# Substitutions in a minibinder against a sigma-70 region 4 domain-containing protein

Target, an RNA polymerase sigma-70 region 4 domain-containing protein from Eubacteriales: MINENDENLYKRVEGMLYHYTSNKIRIENKKIDLEELENDYRGVGSITYEERSQPTNAFSSSVENEILKRDEKIIRLRNEIKMIQNQILRIDNAMKELKDYERSLIELKYFKKVNHEKIADELGFEVESIASMKSRIINKLVPLIY

Starting binder, 77 residues: MIRWSDLSPEKQDLVDEIFQVLYKLHKKGVSPAISKGNPHPEPGPYMNMQAILAMDADELREALRILEERLEEARRQ

The two are predicted to dock like this:
């Protein structure tokens, strides 16, 4: 019986669900940042012009360093976006395996962050049952996500 | 208190289906009360979960059959 690993994964899934909606926003903001960096990188007018008009090795090395820094930022942003997208995709796939009442409970609890009395009213269950139903559904999601 | 994890896989599946049908009935505004094959549920829009978890497999199958018939009737208006 390995309850510590199961409890750790349970809490990780709760965190993933809790941050789901904010993570979607973070993706969109990071995509805006990435587009801005890519436009600056390809918008080469002043850098290209300055490089051709300044014939010193010190200038050429400074321009190379700036290009490398921008490339690093672009790679980092792409990786961050991909990591968050993969996390959301895992949640979306796991949610497809839930019955309608199970999915609605997770959406209300973690995405909309509604209290248990309102969840109970919306779903038609006893309020005292929501916590145990939630726990069962999270445990069902754990092996679907991990 | 009967825990979900104590149920056999067959009972867990039956209870899952019952909760799904109860949810659908609730969304249609139809009472979940069952007059056959089941102890009388409490009055109101909610089913007692511990009563459902205490049923044996035959009781669960009969409850599911009754609830599915009620849902089908509700779909026909």
């Amino acid at each position: 019986m390995i309850n510590e690993n199961d409890e750790n994964l349970y809490k990780r899934v709760e965190g993933m669900l809790y941050h789901y909606t904010s993570n979607k926003i973070r993706i969109e903001n990071k995509k805006i940042d990435l587009e801005e960096l890519e436009n600056d990188y390809r918008g080469v007018g002043s850098i290209t012009y300055e490089e051709r008009s300044q014939p010193t090795n010190a200038f050429s090395s400074s321009v190379e360093n700036e290009i490398l820094k921008r490339d690093e930022k672009i790679i980092r942003l792409r990786n961050e976006i991909k990591m968050i997208q993969n996390q959301i995709l895992r949640i979306d796939n796991a949610m497809k395996e839930l019955k309608d009442y199970e999915r609605s409970l997770i959406e209300l609890k973690y995405f909309k962050k509604v209290n248990h009395e309102k969840i109970a009213d919306e779903l038609g269950f006893e309020v005292e049952s929501i916590a145990s139903m939630k726990s069962r559904i999270i445990n069902k999601l754990v092996p679907l996500i991990y | 208190m009967i825990r979900w994890s104590d149920l056999s896989p067959e009972k867990q599946d039956l209870v899952d289906e019952i909760f799904q049908v109860l949810y659908k009935l609730h969304k249609k505004g139809v009472s979940p009360a069952i007059s056959k094959g089941n102890p009388h549920p409490e009055p109101g829009p909610y089913m007692n979960m511990q009563a459902i978890l205490a049923m044996d497999a035959d009781e669960l199958r009969e409850a599911l059959r009754i609830l599915e018939e009620r849902l089908e009737e509700a779909r026909r208006q």

The site comprised helical stretches of the target at Asp100–Ser104, Ala120–Leu123 and Ser129–Arg136, together with loop residues Lys99 and Gly124–Glu126. The binder approached it mainly through its first helix, with further contacts from Trp4, Asn48 and Met49. Below, residues numbered 99 or higher are the target's, and all others are the binder's.

All structures and binding outcomes described here were computed, and none was measured. Each mutant was made from and compared with the template, the best design up to that point, initially the starting binder.

1. Asp16Ser + His26Tyr was predicted to destabilize the complex severely. In the template, Asp16 hydrogen-bonded to target Tyr101 and formed a salt bridge with Arg136, while His26 hydrogen-bonded to the backbone of Asp121, Glu122 and Gly124. The mutant could not be placed reliably on the target, and either substitution may have been responsible.

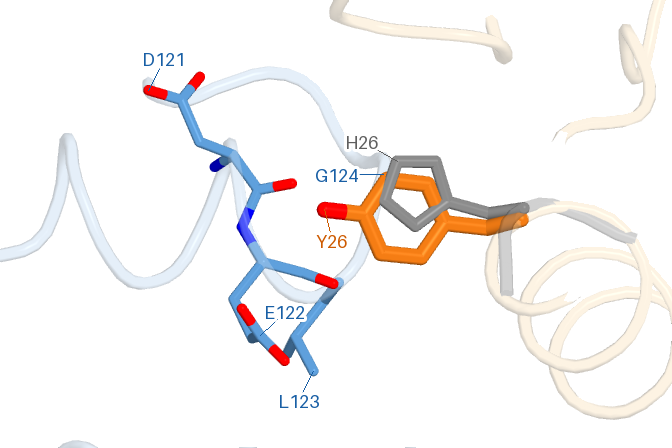
His26Tyr overlaid on the template pose near target Asp121–Gly124, with the old side chain gray, the new one orange and target residues blue. Dashes in these pictures mark polar contacts in a single prediction; the discussion ignores those that don't recur across predictions.

2. Glu17Met + Tyr46Val left the predicted affinity essentially unchanged. Met17 gave up the salt bridge to target Lys99, and Val46 grazed Gly124–Glu126, where Tyr46 had made no lasting contact. The salt bridge appeared dispensable, unless the valine offset its loss.

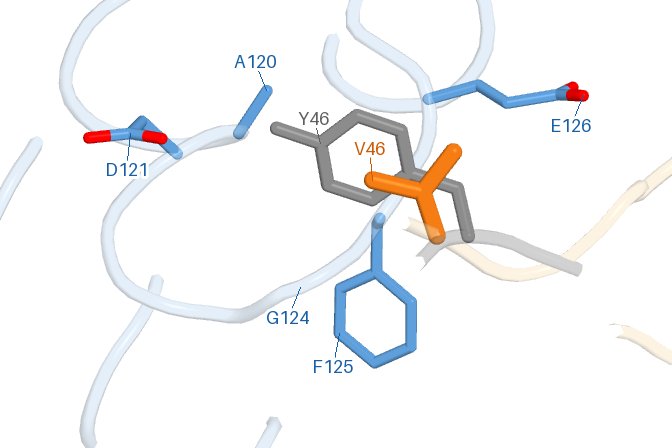
Tyr46Val beside target Ala120, Asp121 and Gly124–Glu126.

3. Trp4Tyr + Met49Tyr was expected to be a weaker binder. Tyr4 still lay against target Arg136, and Tyr49 added Ser132 to the methionine's contacts with Ser129 and Met133. However, Asp16 lost its hydrogen bond to Tyr101, suggesting that one of the new rings disturbed the fit nearby.

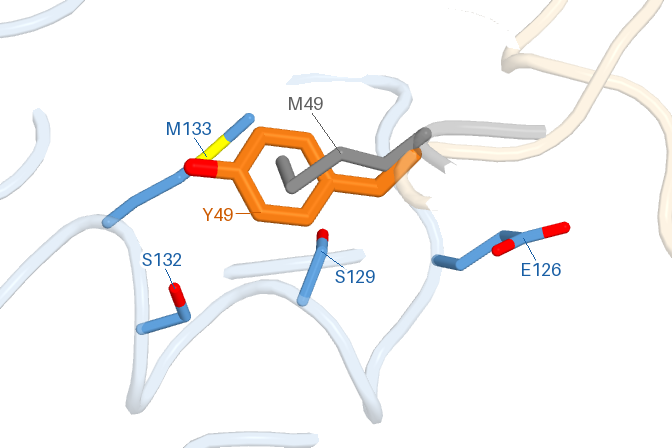
Met49Tyr with target Ser129, Ser132 and Met133.

4. Glu17Lys + Phe19Met + Lys27Glu + Tyr46Trp was inferior by the score. The two charge reversals removed salt bridges to target Lys99 and Glu122. Met19 kept the phenylalanine's partners, Tyr101, Phe125 and Met133, but offered them no aromatic face. New packing of Trp46 on Asp121 and Gly124–Glu126, and a Lys24–Asp100 salt bridge, evidently did not compensate.

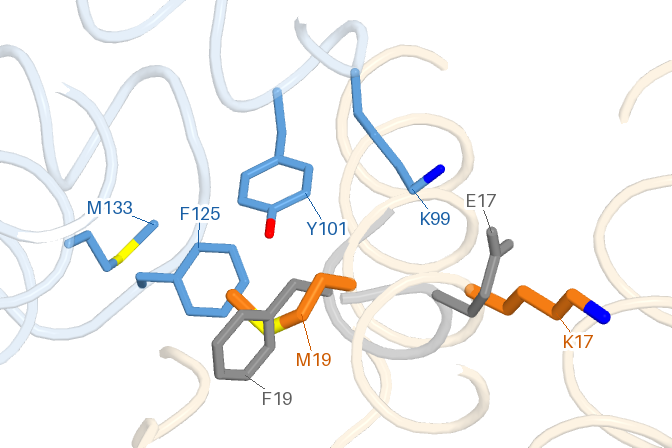
Phe19Met and Glu17Lys with target Lys99, Tyr101, Phe125 and Met133.

5. Phe19Met + His26Lys was expected to reduce affinity. Met19 no longer reached target Met133, and Lys26 kept only the Asp121 bond of the histidine's three backbone hydrogen bonds. Tyr23 also lost its bond to Ser104, although Gln12 gained one to Arg136. Both flexible chains may have fitted less well than the rings they replaced.

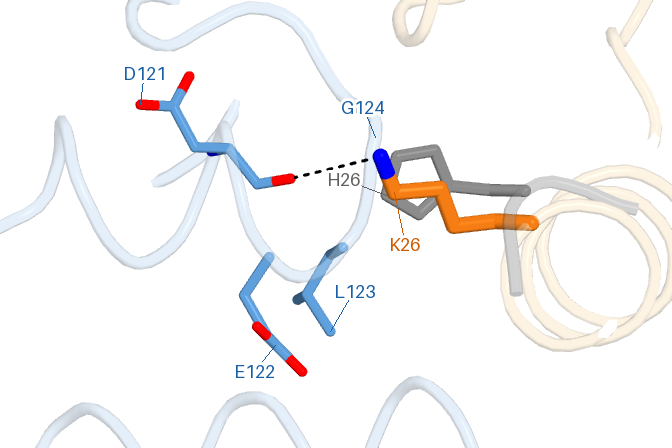
His26Lys against target Asp121–Gly124.

6. Tyr23Phe + His26Lys was predicted to destabilize the complex. Phe23 preserved the packing on target Asp100, Tyr101 and Leu123 but lacked the hydroxyl that had bonded to Ser104. Lys26 rested on Glu122–Gly124 without any hydrogen bond. Its presence in both this mutant and the previous one pointed to the lysine, without isolating it.

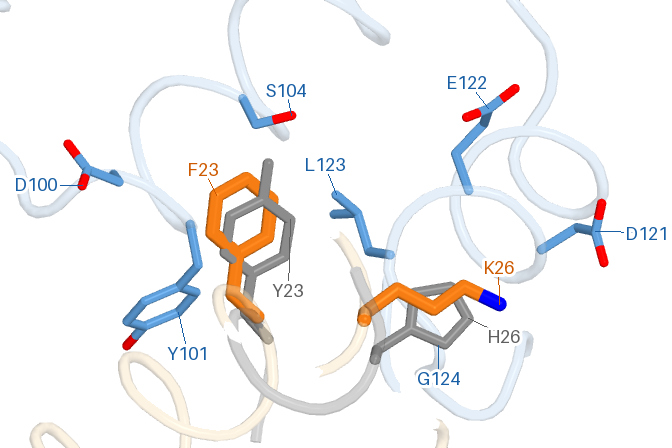
Tyr23Phe and His26Lys with target Asp100, Tyr101, Ser104 and Asp121–Gly124.

7. Asp16Asn + Tyr23Asn + His26Arg + Pro45Tyr was far inferior by the score, and no dependable binding mode emerged. The substitutions removed the charge that had paired with target Arg136, the ring that had covered Tyr101 and Leu123, and the backbone-binding imidazole. Pro45 had made no stable contact. Their separate effects could not be resolved.

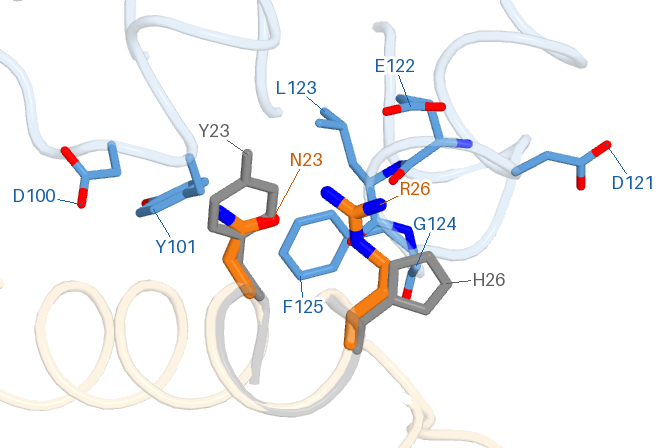
His26Arg and Tyr23Asn overlaid on the template pose near target Asp100, Tyr101 and Asp121–Phe125.

8. His26Arg + Asn48Val was expected to be a much weaker binder, and its position on the target was uncertain. Valine could not reproduce the side-chain hydrogen bonding available to Asn48, which had bonded to target Glu126. Arginine may have been too long for the helix end where His26 had met the backbone.

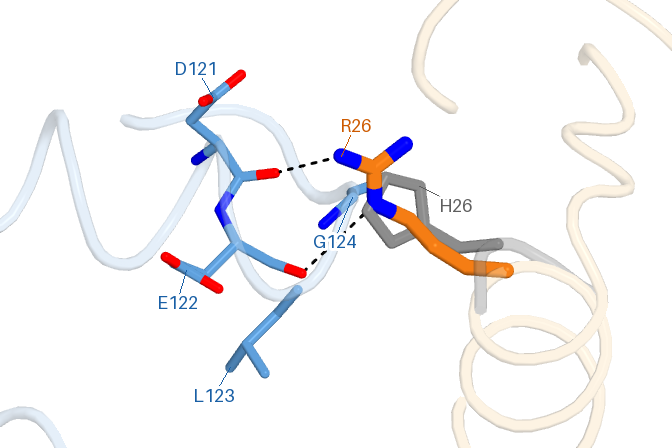
His26Arg beside target Asp121–Gly124.

9. With Phe19Thr + Tyr23Lys, affinity was expected to fall sharply, and no reliable complex was obtained. The two template rings had together covered target Tyr101, Leu123, Phe125 and Met133. A small polar residue and a charged one were probably poor partners for this largely nonpolar surface.

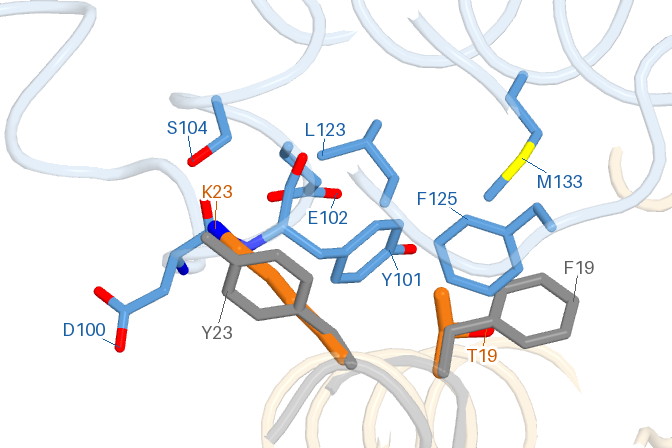
Tyr23Lys and Phe19Thr overlaid on the template pose near target Tyr101, Leu123, Phe125 and Met133.

10. Glu42Lys + Pro45Leu + Tyr46Phe + Met47Glu scored on a par with the template. Positions 42, 45 and 46 made no persistent target contact before or after. Met47 had brushed Gly124 and Glu126, and Glu47 brushed only Glu126. The loop's loose engagement probably explained its tolerance.

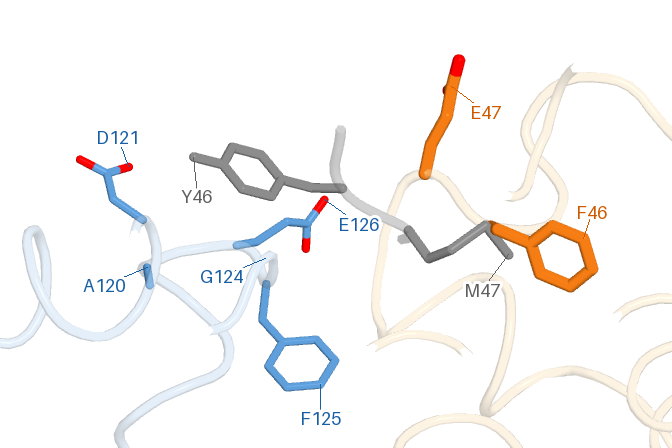
Met47Glu and Tyr46Phe near target Asp121 and Gly124–Glu126.

11. Asp16Ser + Lys27Ser was predicted to be strongly destabilizing and gave no trustworthy placement. The neutral serines could not replace the salt bridges to target Arg136 and Glu122. Asp16Ser had also appeared in mutant 1, which cast suspicion on position 16.

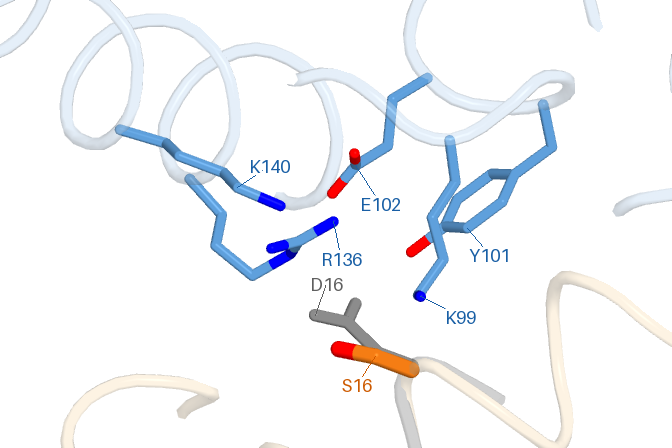
Asp16Ser overlaid on the template pose near target Lys99, Tyr101, Glu102 and Arg136.

12. Asp16Met + Gln20Ser was expected to reduce affinity greatly, and the binding mode was again undefined. Gln20 had hydrogen-bonded to target Asp100 and to the backbone of Asp100 and Tyr101, which serine may have been too short to reach. Methionine removed the carboxylate at 16, so both polar attachments around Tyr101 were altered at once.

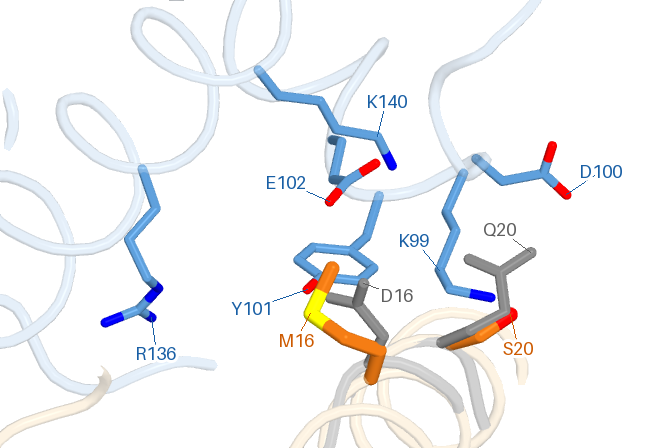
Asp16Met and Gln20Ser with target Lys99–Glu102 and Arg136.

13. Lys24His + Ile66Leu was expected to enhance affinity and became the template. Lys24 had only skimmed target Asp100, whereas His24 packed against it and formed a hydrogen bond. Position 66, in the third helix, stayed out of the interface. The histidine was the likelier contributor, though an effect of leucine on the fold was not excluded.

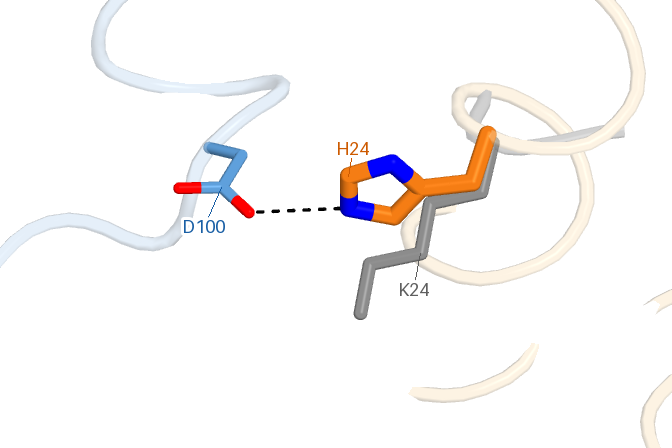
Lys24His beside target Asp100.

14. Lys27Gln + Met47Gln was superior by the score and was carried forward. Gln27 exchanged the salt bridge with target Glu122 for a hydrogen bond to that residue's backbone. Met47 had packed on Gly124 and Phe125 in this template, while Gln47 made only glancing contact with Glu126. These contacts did not readily explain the gain.

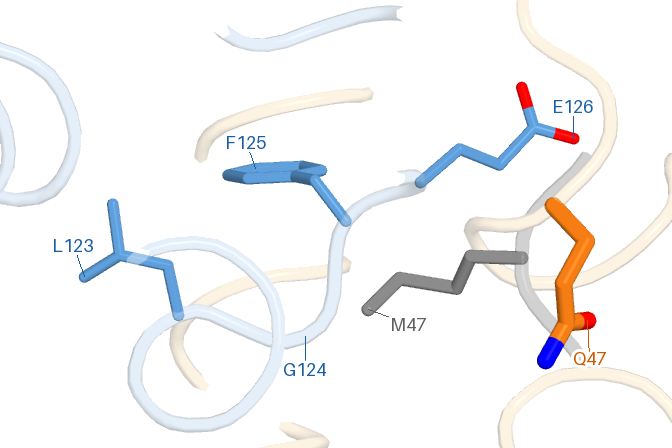
Met47Gln near target Leu123–Glu126.

15. Gln20Asp + Tyr23Leu + Tyr46Lys + Asn48Ser was predicted to stabilize the complex and became the next template. Asp20 retained the backbone hydrogen bonds to target Asp100 and Tyr101, despite the like charge of Asp100. Leu23 kept the tyrosine's packing on Asp100, Tyr101 and Leu123 but lost the bond to Ser104. Lys46 extended the tyrosine's contacts and formed a salt bridge with Asp121, Ser48 settled against Glu126, and Gln47 now packed on Phe125 and paired backbone to backbone with Gly124 and Glu126. This closer loop engagement may have outweighed the loss of the Gln27 hydrogen bond and of Asp16's salt bridges, which in the preceding template had reached both Lys99 and Arg136.

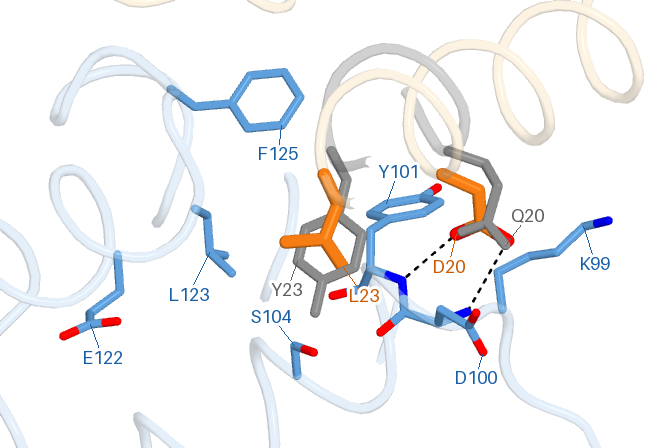
Tyr23Leu and Gln20Asp with target Lys99–Tyr101, Ser104 and Leu123.

16. Asp16Ile + Phe19Met + Leu22Tyr + Ser48Ala was expected to be a far weaker binder. The binder shifted on the target: Ile16 touched only Glu102 and lost the Tyr101 hydrogen bond, Met19 missed Met133, and Tyr22 and Ala48 lost their predecessors' contacts with Phe125 and Glu126. Asp20, Leu23 and His26 each gave up an interaction as well. New contacts from Trp4 and Gln12 along Ser132–Arg136 apparently could not make up for these losses.

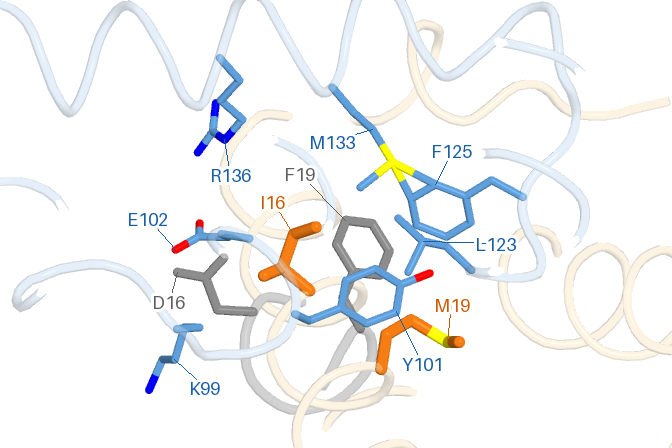
Asp16Ile and Phe19Met with target Tyr101, Glu102, Phe125 and Met133.

17. Met49Leu + Glu72Ala had no appreciable effect on predicted stability and was not retained. Leu49 kept the backbone hydrogen bond to target Ser129 and added packing on Ser129 and Met133, while position 72 remained out of contact. Asp16 and Gln12 gained interactions with Arg136, but Gln47 left Phe125. The additional contacts brought no net benefit.

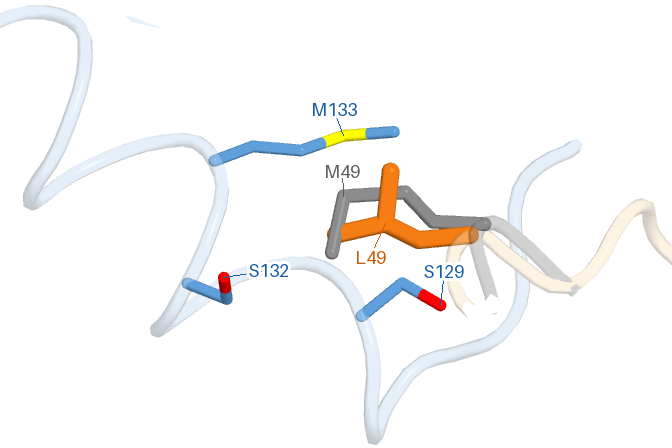
Met49Leu with target Ser129, Ser132 and Met133.

18. Leu23Lys + Lys46Glu was predicted to destabilize the complex markedly, and no credible arrangement was found. Lys23 would bring a charge to the nonpolar contact with target Tyr101 and Leu123, as in mutant 9. Glu46 would replace the salt bridge to Asp121 with likely repulsion. Either could account for the result.

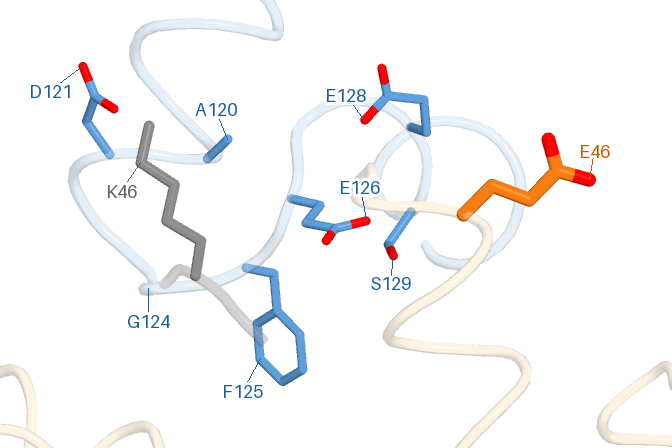
Lys46Glu overlaid on the template pose near target Asp121 and Gly124–Glu126.

19. Asp20Tyr + His26Arg was greatly inferior by the score. Tyr20 packed on target Asp100 but made neither of the aspartate's backbone hydrogen bonds, and Arg26 kept the bond to Asp121 while losing that to Glu122. The Glu17–Lys99 salt bridge and Leu23–Leu123 packing also disappeared, suggesting that the bulkier residues unseated the helix.

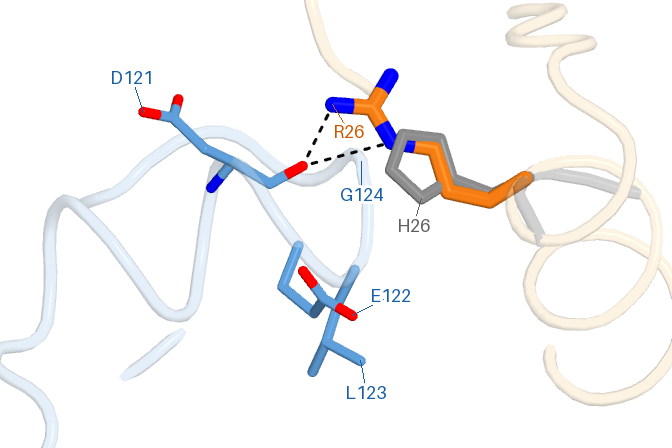
His26Arg against target Asp121–Gly124.

Mutant 15 was the best design overall. It was expected to be a much stronger binder than the starting sequence, and its interface was modelled with confidence. It carried Gln20Asp + Tyr23Leu + Lys24His + Lys27Gln + Tyr46Lys + Met47Gln + Asn48Ser + Ile66Leu.

Final binder: MIRWSDLSPEKQDLVDEIFDVLLHLHQKGVSPAISKGNPHPEPGPKQSMQAILAMDADELREALRLLEERLEEARRQ

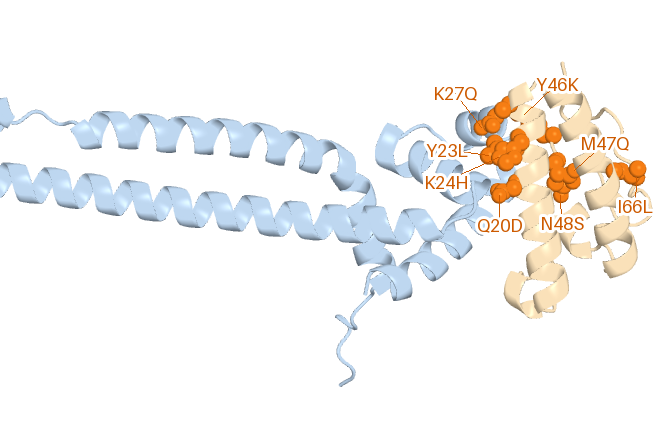
The final complex, with the target pale blue, the binder pale orange and side chains that differ from the start shown as orange spheres.

Because no substitution was tested alone, the preferences at individual positions remained inferences. The predictions favored a nonpolar center on the binder's first helix, with Phe19 against target Tyr101, Phe125 and Met133, and leucine or tyrosine at 23 against Tyr101 and Leu123. Around it they favored hydrogen-bonding side chains: Asp16 for Tyr101, aspartate or glutamine at 20 for the Asp100–Tyr101 backbone, His24 for Asp100, and His26 for the Asp121–Glu122 backbone. In the binder's loop, they favored Lys46 beside Asp121, with Gln47 and Ser48 following Gly124–Glu126.

Every mutant that replaced Asp16, Phe19 or His26 scored lower, so the predictions favored leaving these three intact. They also argued against lysine or asparagine at 23, serine or tyrosine at 20, and glutamate at 46. The salt bridges from positions 17 and 27 appeared less important than nonpolar packing and hydrogen bonds to the target's backbone.